User: What is the target, and where does the antibody sit?

Advisor: It is a response regulator receiver domain-containing protein from Flavobacterium. The site combines a helical surface with neighboring loops.

User: Here are the sequences, numbered sequentially along each chain rather than by an antibody scheme.

Target: MKKAELTYIIDDDNIFVFVLKKLLEKNENFVQVKDFKNGEDVLDILEKNSEFPDIILLDINMPVVDGWQFLQKLEELPNKEKLKVFVMSSSIDVADVEKSKEFTTVKNYISKPINQEKLNELLSLL

Starting antibody Fv: VH: QVELVQSGAEVKKPGESLKISCKGSGYTGEVQAIGWVRQAPGKGLEWMGIIVLDSSVTRYSPSFQGQVTISADKSISTAYLQWSSLKASDTAMYYCARRDLLKGYTIYEYWGQGTLVTVSS VL: DIALTQPASVSGSPGQSITISCTGTSSNTGDSNQVSWYQQHPGKAPKLMIYEVSKRPSGVSNRFSGSKSGNTASLTISGLQAEDEADYYCSSLGSSGTTTVFGGGTKLTVL

Here is the predicted structure of the unmutated complex.
Amino acid sequence: MKKAELTYIIDDDNIFVFVLKKLLEKNENFVQVKDFKNGEDVLDILEKNSEFPDIILLDINMPVVDGWQFLQKLEELPNKEKLKVFVMSSSIDVADVEKSKEFTTVKNYISKPINQEKLNELLSLL
Amino acid sequence: QVELVQSGAEVKKPGESLKISCKGSGYTGEVQAIGWVRQAPGKGLEWMGIIVLDSSVTRYSPSFQGQVTISADKSISTAYLQWSSLKASDTAMYYCARRDLLKGYTIYEYWGQGTLVTVSS
Amino acid sequence: DIALTQPASVSGSPGQSITISCTGTSSNTGDSNQVSWYQQHPGKAPKLMIYEVSKRPSGVSNRFSGSKSGNTASLTISGLQAEDEADYYCSSLGSSGTTTVFGGGTKLTVL
């Protein structure tokens, strides 16, 4: 069974993050989880090579540095091809799904709400 | 069996404070939240906000942010709706409703019986 | 603040089918499956009839069905009965995408 040893959540919605952490806690294939309110702290960690997650779960609709801006900055990183980003959104708009595919780091687009089936599909792409 | 029992009707004067309650029992599922819904006399339903019982994390409708306080006491499975200074326009029926956060944002399967709040001179 | 627009009233005769519309925006009724319908009889709490556009909770009659096209969701009641006379509210995502809003409500009269 594939495992994610370190998962980052980037989402400013405290209720959604609470729910997602509960789901990840119950799934034995997610070992360590850290959450961040915005992408700036994550970009700093990655640029300094101080820590490297297996998975980034990214909310696209954040107020300060939105998820699209975060993805653009990830494309500038030298080790970007090792990053596995899953975009999270309540939008099922085809245009948003297609836009996410423009980023080499993005492995899939996941509609909210998240459940165990969606998490297991995510793991199958590792 | 899931039940939500709300505190009794209230008759208050403008400027008074009030705290009404919603006690749940018979929970199933693990991520439980209580939403509050207002219905002014002869009017429609208005979503006020929601609280996660375990963590007391809250979210408010923009229309009610700063107007009310939603809180909880996890040890007795109770959520609260509170005003520091009532206005006549707060006269309404107030419902609590349980949401399983894993299912979605608009899915309230269980509702309390309502608490009528009347604010008049 | 997102508005969900419903007709103020609809009517039908026993045995007919009726449809109640709920029009929102691309961000809620258009591009998401977070659409629910509630029935409210006078003096009673609302009851969930439809969720995720078209799904029925256990115990809800299959006479109630839901659909969506563009930014408009629809509740259809077939085989209309006297007890279906009630107020009906749609519900969808609010402005933050994690909050809830209700439509203005539709009064169904059975003639």

Advisor: The target's helical surface presents N14, I15, F16, F18, V19, K22, L23 and K26. Its loops add D13, S90 through D93, K112 and P113. All structures and binding effects here are computed predictions, not measurements.

User: Heavy-chain V31 rests against target F18 and K22. Does V31E help, hurt, or stay neutral?

Advisor: It is predicted to be neutral, so the start remains the running best. E31 only grazes F18, while heavy-chain E30 switches its salt bridge from target K26 to K22. That rearrangement may offset the lost packing.

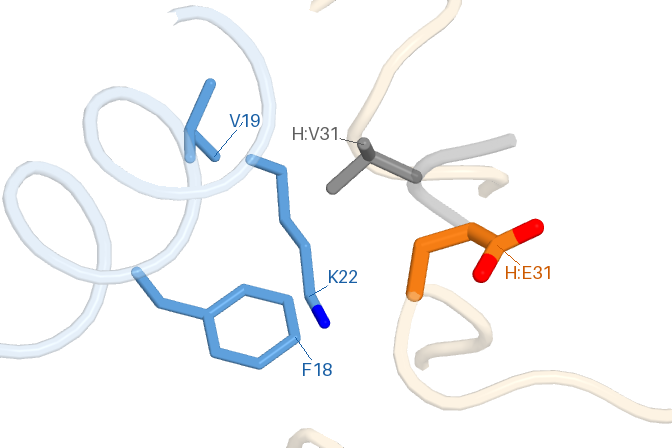
Heavy-chain V31E near target F18, V19 and K22, with the old side chain gray, the new orange and target residues blue. In every panel, a dashed line is a polar contact in that particular model; the description keeps to bonds found in a majority of the models.

User: Heavy-chain D54 grazes target F18, and heavy-chain V57 contacts target N14 and I15. With D54E and V57L, would binding remain the same?

Advisor: No, predicted binding increases greatly, and both edits enter the running best. E54 packs against F18 and forms a salt bridge with target K22, while L57 meets N14 and F18. The longer side chains probably reach the helix better, though neither edit is isolated.

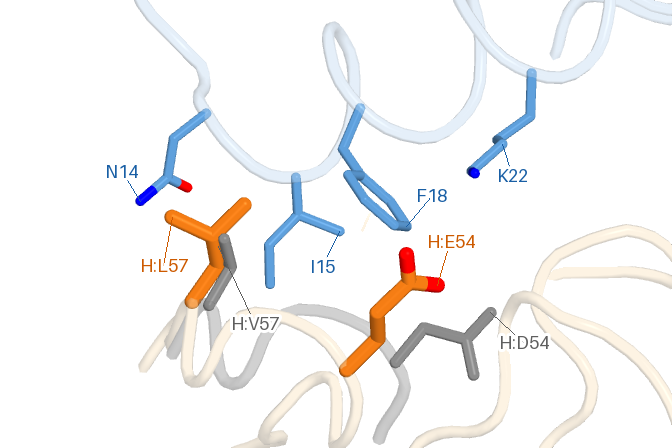
Heavy-chain D54E and V57L with target N14, I15, F18 and K22.

User: Heavy-chain E30 now only brushes target K26. Assess whether E30Q damages binding.

Advisor: It doesn't; predicted binding is stable. Q30 hydrogen-bonds to K26, perhaps merely replacing a loose charge attraction. Ties leave the running best unchanged.

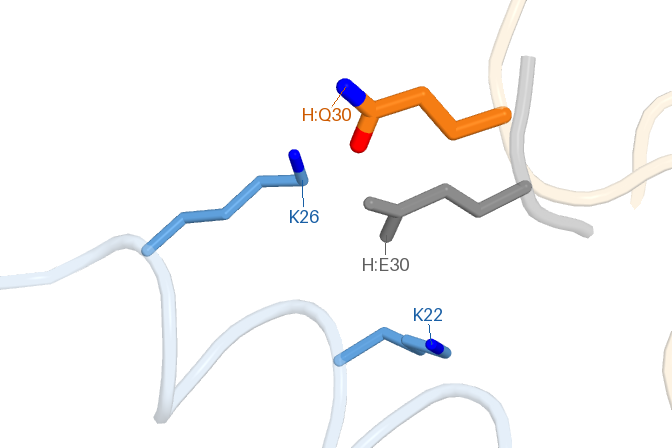
Heavy-chain E30Q with target K22 and K26.

User: Heavy-chain Y105 and light-chain Q34 both lean on target P113. Rate heavy-chain Y105M with light-chain Q34F: helps, hurts, or neutral?

Advisor: Neutral, by prediction. Both keep P113, and M105 adds target F16 and V19. The extra hydrophobic contact brings no evident benefit.

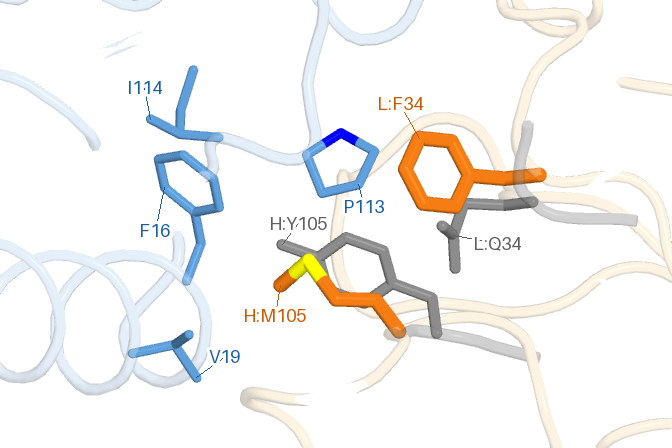
Heavy-chain Y105M and light-chain Q34F with target F16, V19 and P113.

User: Heavy-chain L101 sits against target V19. If L101W were the only difference from the running best, would binding remain the same?

Advisor: No, it is expected to decrease, so leucine stays. W101 keeps V19 and adds target I15, but heavy-chain V31 loses target F18 and heavy-chain V52 loses I15. The bulky ring seems to disturb neighboring packing.

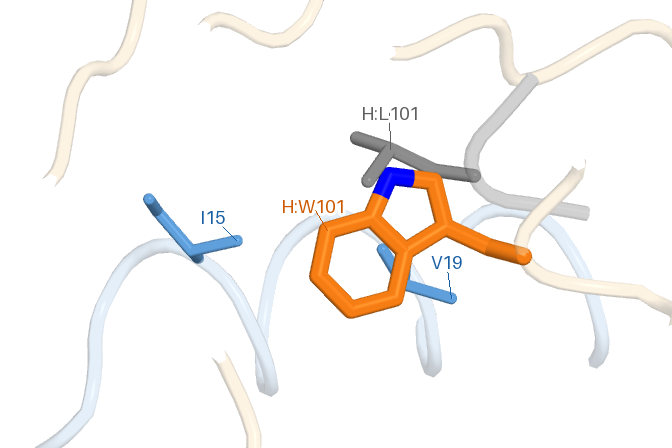
Heavy-chain L101W with target I15 and V19.

User: Light-chain L93 skims target S90 and K112. Does L93Y damage binding?

Advisor: It doesn't; modelled binding holds steady. Y93 lies against S90 and hydrogen-bonds to its backbone, which may only repay the cost of displacing water.

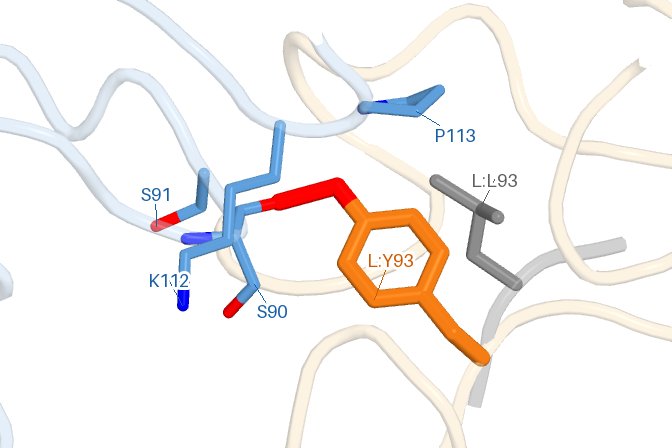
Light-chain L93Y with target S90, S91, K112 and P113.

User: Back to heavy-chain V31, which contacts target F18 and K22. How does V31D rate?

Advisor: It hurts predicted binding and is dropped. D31 makes no lasting target contact, and heavy-chain E54 loses its K22 salt bridge as heavy-chain E30 gains one. That loss may explain the contrast with V31E, whose background has no E54 bridge to lose.

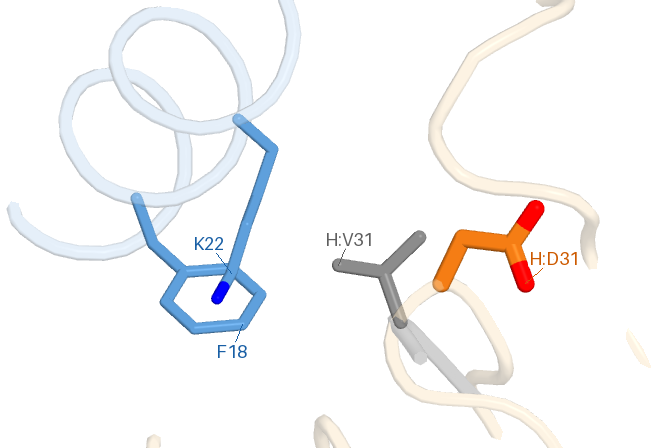
Heavy-chain V31D with target F18 and K22.

User: Light-chain S96 lightly touches target D13. Would binding remain the same with S96Y?

Advisor: Yes, it is predicted to stay about level. Y96 packs against target D12 and hydrogen-bonds to it. Heavy-chain L102 gains target V19, but heavy-chain V31 loses target F18, so the changes may cancel.

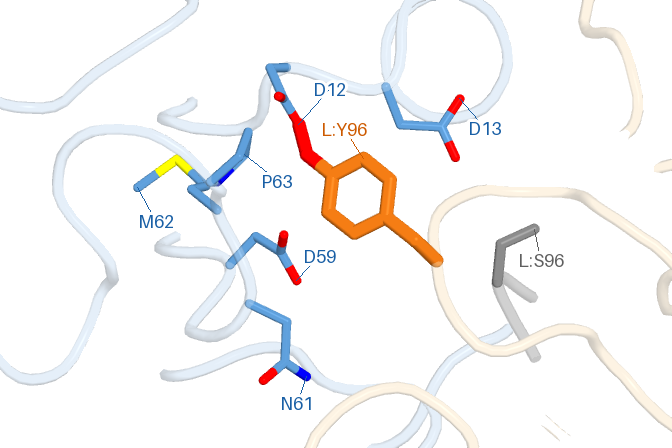
Light-chain S96Y with target D12, D13 and nearby residues.

User: Heavy-chain L57 contacts target N14 and F18, and light-chain S27 grazes target S90 and S91. Assess whether L57W with S27N damages binding.

Advisor: It does; predicted binding suffers, and neither is kept. W57 adds target I15, and N27 settles against S91. These contacts don't explain the decline, and either edit could be responsible.

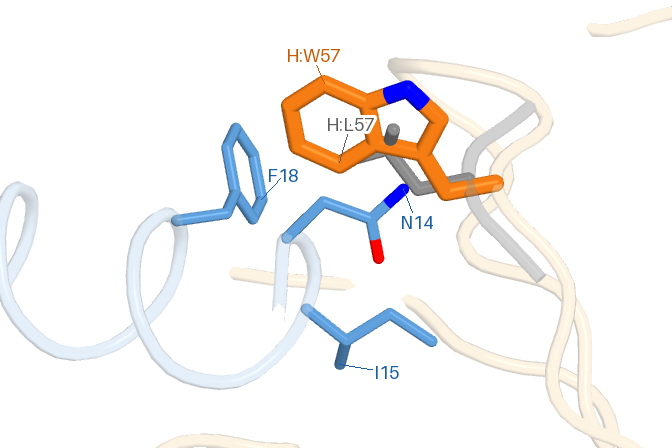
Heavy-chain L57W with target N14, I15 and F18.

User: Light-chain T98 hydrogen-bonds to target D13 and lies against I15 and F16. Rate T98W: helps, hurts, or neutral?

Advisor: It hurts in the prediction, so threonine stays. W98 retains those contacts and adds target V19. The large ring may fit poorly, though the contacts alone show no cause.

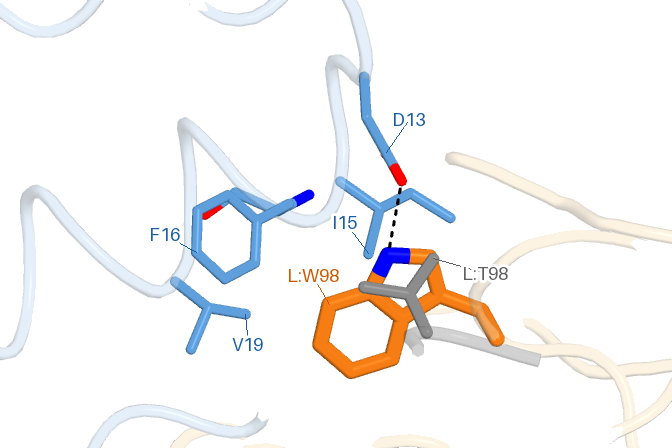
Light-chain T98W with target D13, I15, F16 and V19.

User: Heavy-chain Y105 rests on target P113, and light-chain L93 skims target S90 and K112. Would binding remain the same with Y105W and L93I?

Advisor: Yes, computed binding is about the same. W105 adds target V19, and I93 sits more firmly against S90. Both positions appear to tolerate varied side chains.

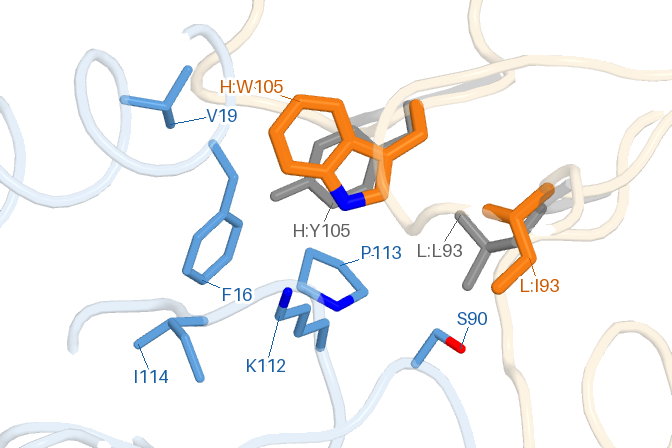
Heavy-chain Y105W and light-chain L93I with target V19, S90, K112 and P113.

User: Heavy-chain S55 contacts target F18, and heavy-chain L101 contacts target V19. Do S55M and L101W together damage binding?

Advisor: They do; predicted binding suffers greatly, and both are dropped. M55 keeps F18 and W101 again adds target I15, but heavy-chain E54 loses its bridge to target K22. The decline exceeds that of L101W alone, suggesting methionine adds strain in this pairing.

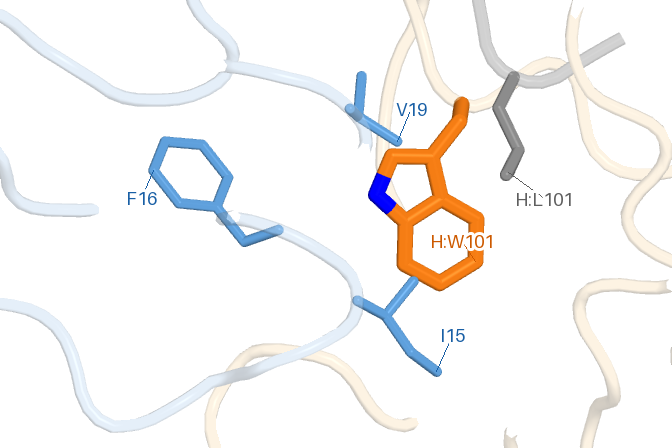
Heavy-chain L101W with target I15, F16 and V19.

User: Heavy-chain Y105 leans on target P113, while light-chain V53 has no stable target contact. How does Y105F with V53D rate?

Advisor: Neutral, as predicted. F105 trades P113 for target V19, and D53 stays unengaged. Heavy-chain E30 and L102 pick up target K26 while heavy-chain R59 loses target I15, plausibly an even exchange.

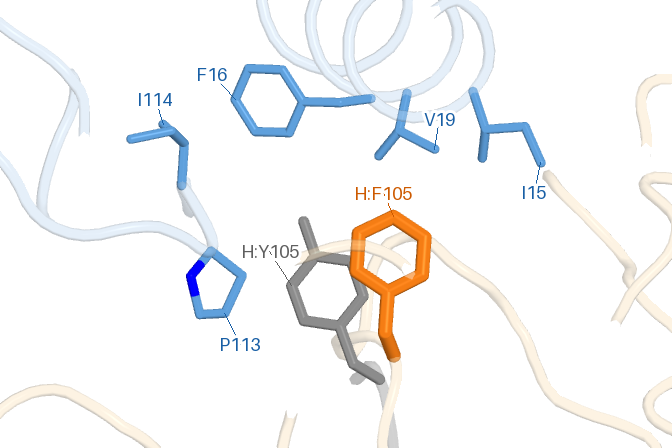
Heavy-chain Y105F with target I15, F16, V19 and P113.

User: Heavy-chain T58 just brushes target N14 and I15. Would binding remain the same with T58V?

Advisor: Yes, it is expected to stay about the same. The similarly sized valine brushes the same residues, suggesting the hydroxyl matters little.

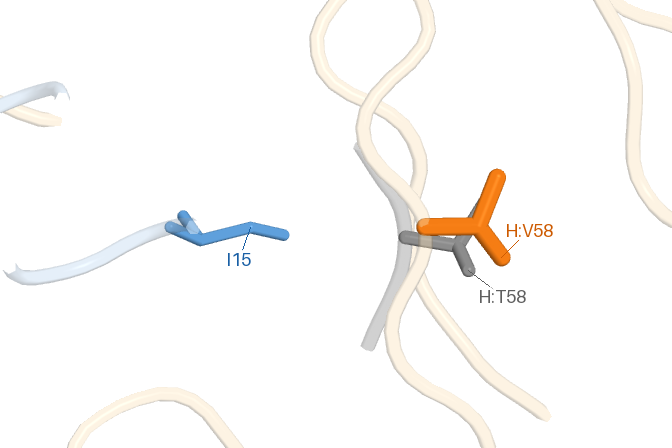
Heavy-chain T58V with target I15.

User: Heavy-chain S55 lies against target F18, and light-chain G97 scarcely reaches target S90. Assess whether S55N with G97V damages binding.

Advisor: It doesn't; predicted binding improves, and both join the running best. N55 keeps F18, although heavy-chain L57 loses it, and V97 packs against target F16, S90 and K112. Valine plausibly fills space that glycine leaves empty, but the gain belongs to the pair.

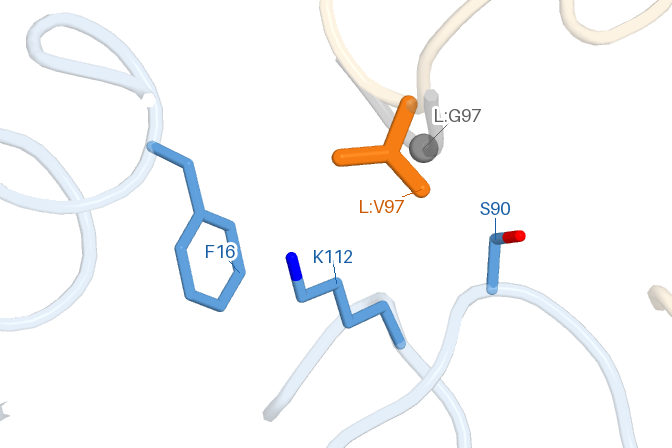
Light-chain G97V with target F16, S90 and K112.

User: Heavy-chain R99 makes no sustained target contact. Rate R99L: helps, hurts, or neutral?

Advisor: It helps predicted binding and is carried forward. L99 also stays off the target. Light-chain D31 gains a hydrogen bond to the backbone of target I92, and light-chain V97 shifts from target S90 to P113. The effect is presumably indirect, perhaps through how the binding loops settle.

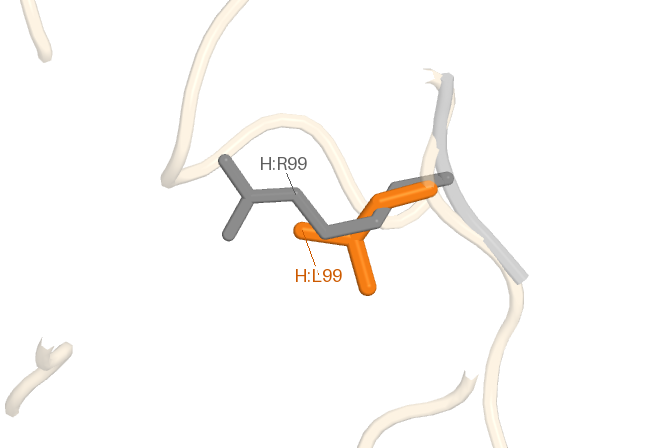
Heavy-chain R99L, with no target residue close enough to draw.

User: Heavy-chain L101 contacts target V19, and heavy-chain Y105 contacts target P113. Would binding remain the same with L101T and Y105F?

Advisor: No, it is predicted to decrease, so neither is kept. T101 retains V19, while F105 moves to target I15. Light-chain D31 loses its new hydrogen bond, and light-chain V97 loses P113. The smaller, polar threonine is suspect because Y105F is tolerated in another pairing, but it is not isolated.

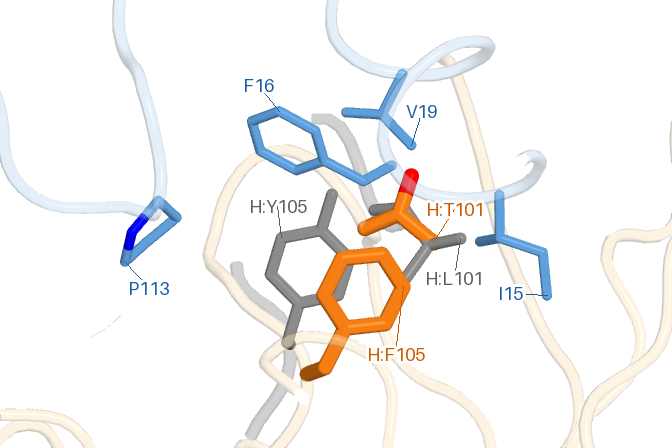
Heavy-chain L101T and Y105F with target I15, F16, V19 and P113.

User: Which variant ranks highest overall?

Advisor: The one carrying heavy-chain D54E, S55N, V57L and R99L with light-chain G97V. Its predicted binding is far better than the start's, and its interface is modelled with confidence.

Its sequence: VH: QVELVQSGAEVKKPGESLKISCKGSGYTGEVQAIGWVRQAPGKGLEWMGIIVLENSLTRYSPSFQGQVTISADKSISTAYLQWSSLKASDTAMYYCARLDLLKGYTIYEYWGQGTLVTVSS VL: DIALTQPASVSGSPGQSITISCTGTSSNTGDSNQVSWYQQHPGKAPKLMIYEVSKRPSGVSNRFSGSKSGNTASLTISGLQAEDEADYYCSSLGSSVTTTVFGGGTKLTVL

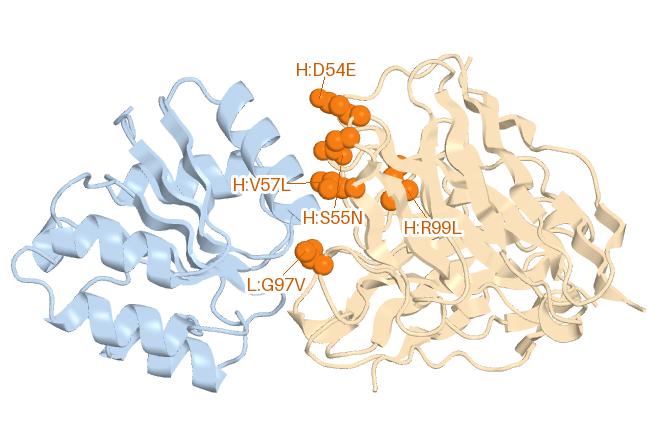
The whole final complex, target pale blue and antibody pale orange, with side chains that differ from the start as orange spheres.

User: What does this target want from a binder?

Advisor: The predictions favor moderately sized hydrophobic side chains along the helix: heavy-chain V31, V52 and L57 around target I15 and F18, and heavy-chain L101 and L102 on target V19 and L23. Heavy-chain N55 also borders F18. Complementary charges flank this patch, with heavy-chain E54, E30 and R59 pairing with target K22, K26 and D13, respectively. Away from the contact surface, leucine is favored over arginine at heavy-chain 99.

Toward the loops, they favor compact residues: light-chain V97 against target F16, K112 and P113, light-chain T98 hydrogen-bonding to target D13, and light-chain D31 to the backbone of target I92.

They disfavor aspartate at heavy-chain 31 and tryptophan at heavy-chain 101 or light-chain 98. Heavy-chain W57, M55 and T101 are doubtful, though seen only in paired edits. Extra contacts from heavy-chain 105 or light-chain 93 and 96 bring no clear predicted gain, so preserving the surrounding fit appears to matter more than touching more of the target.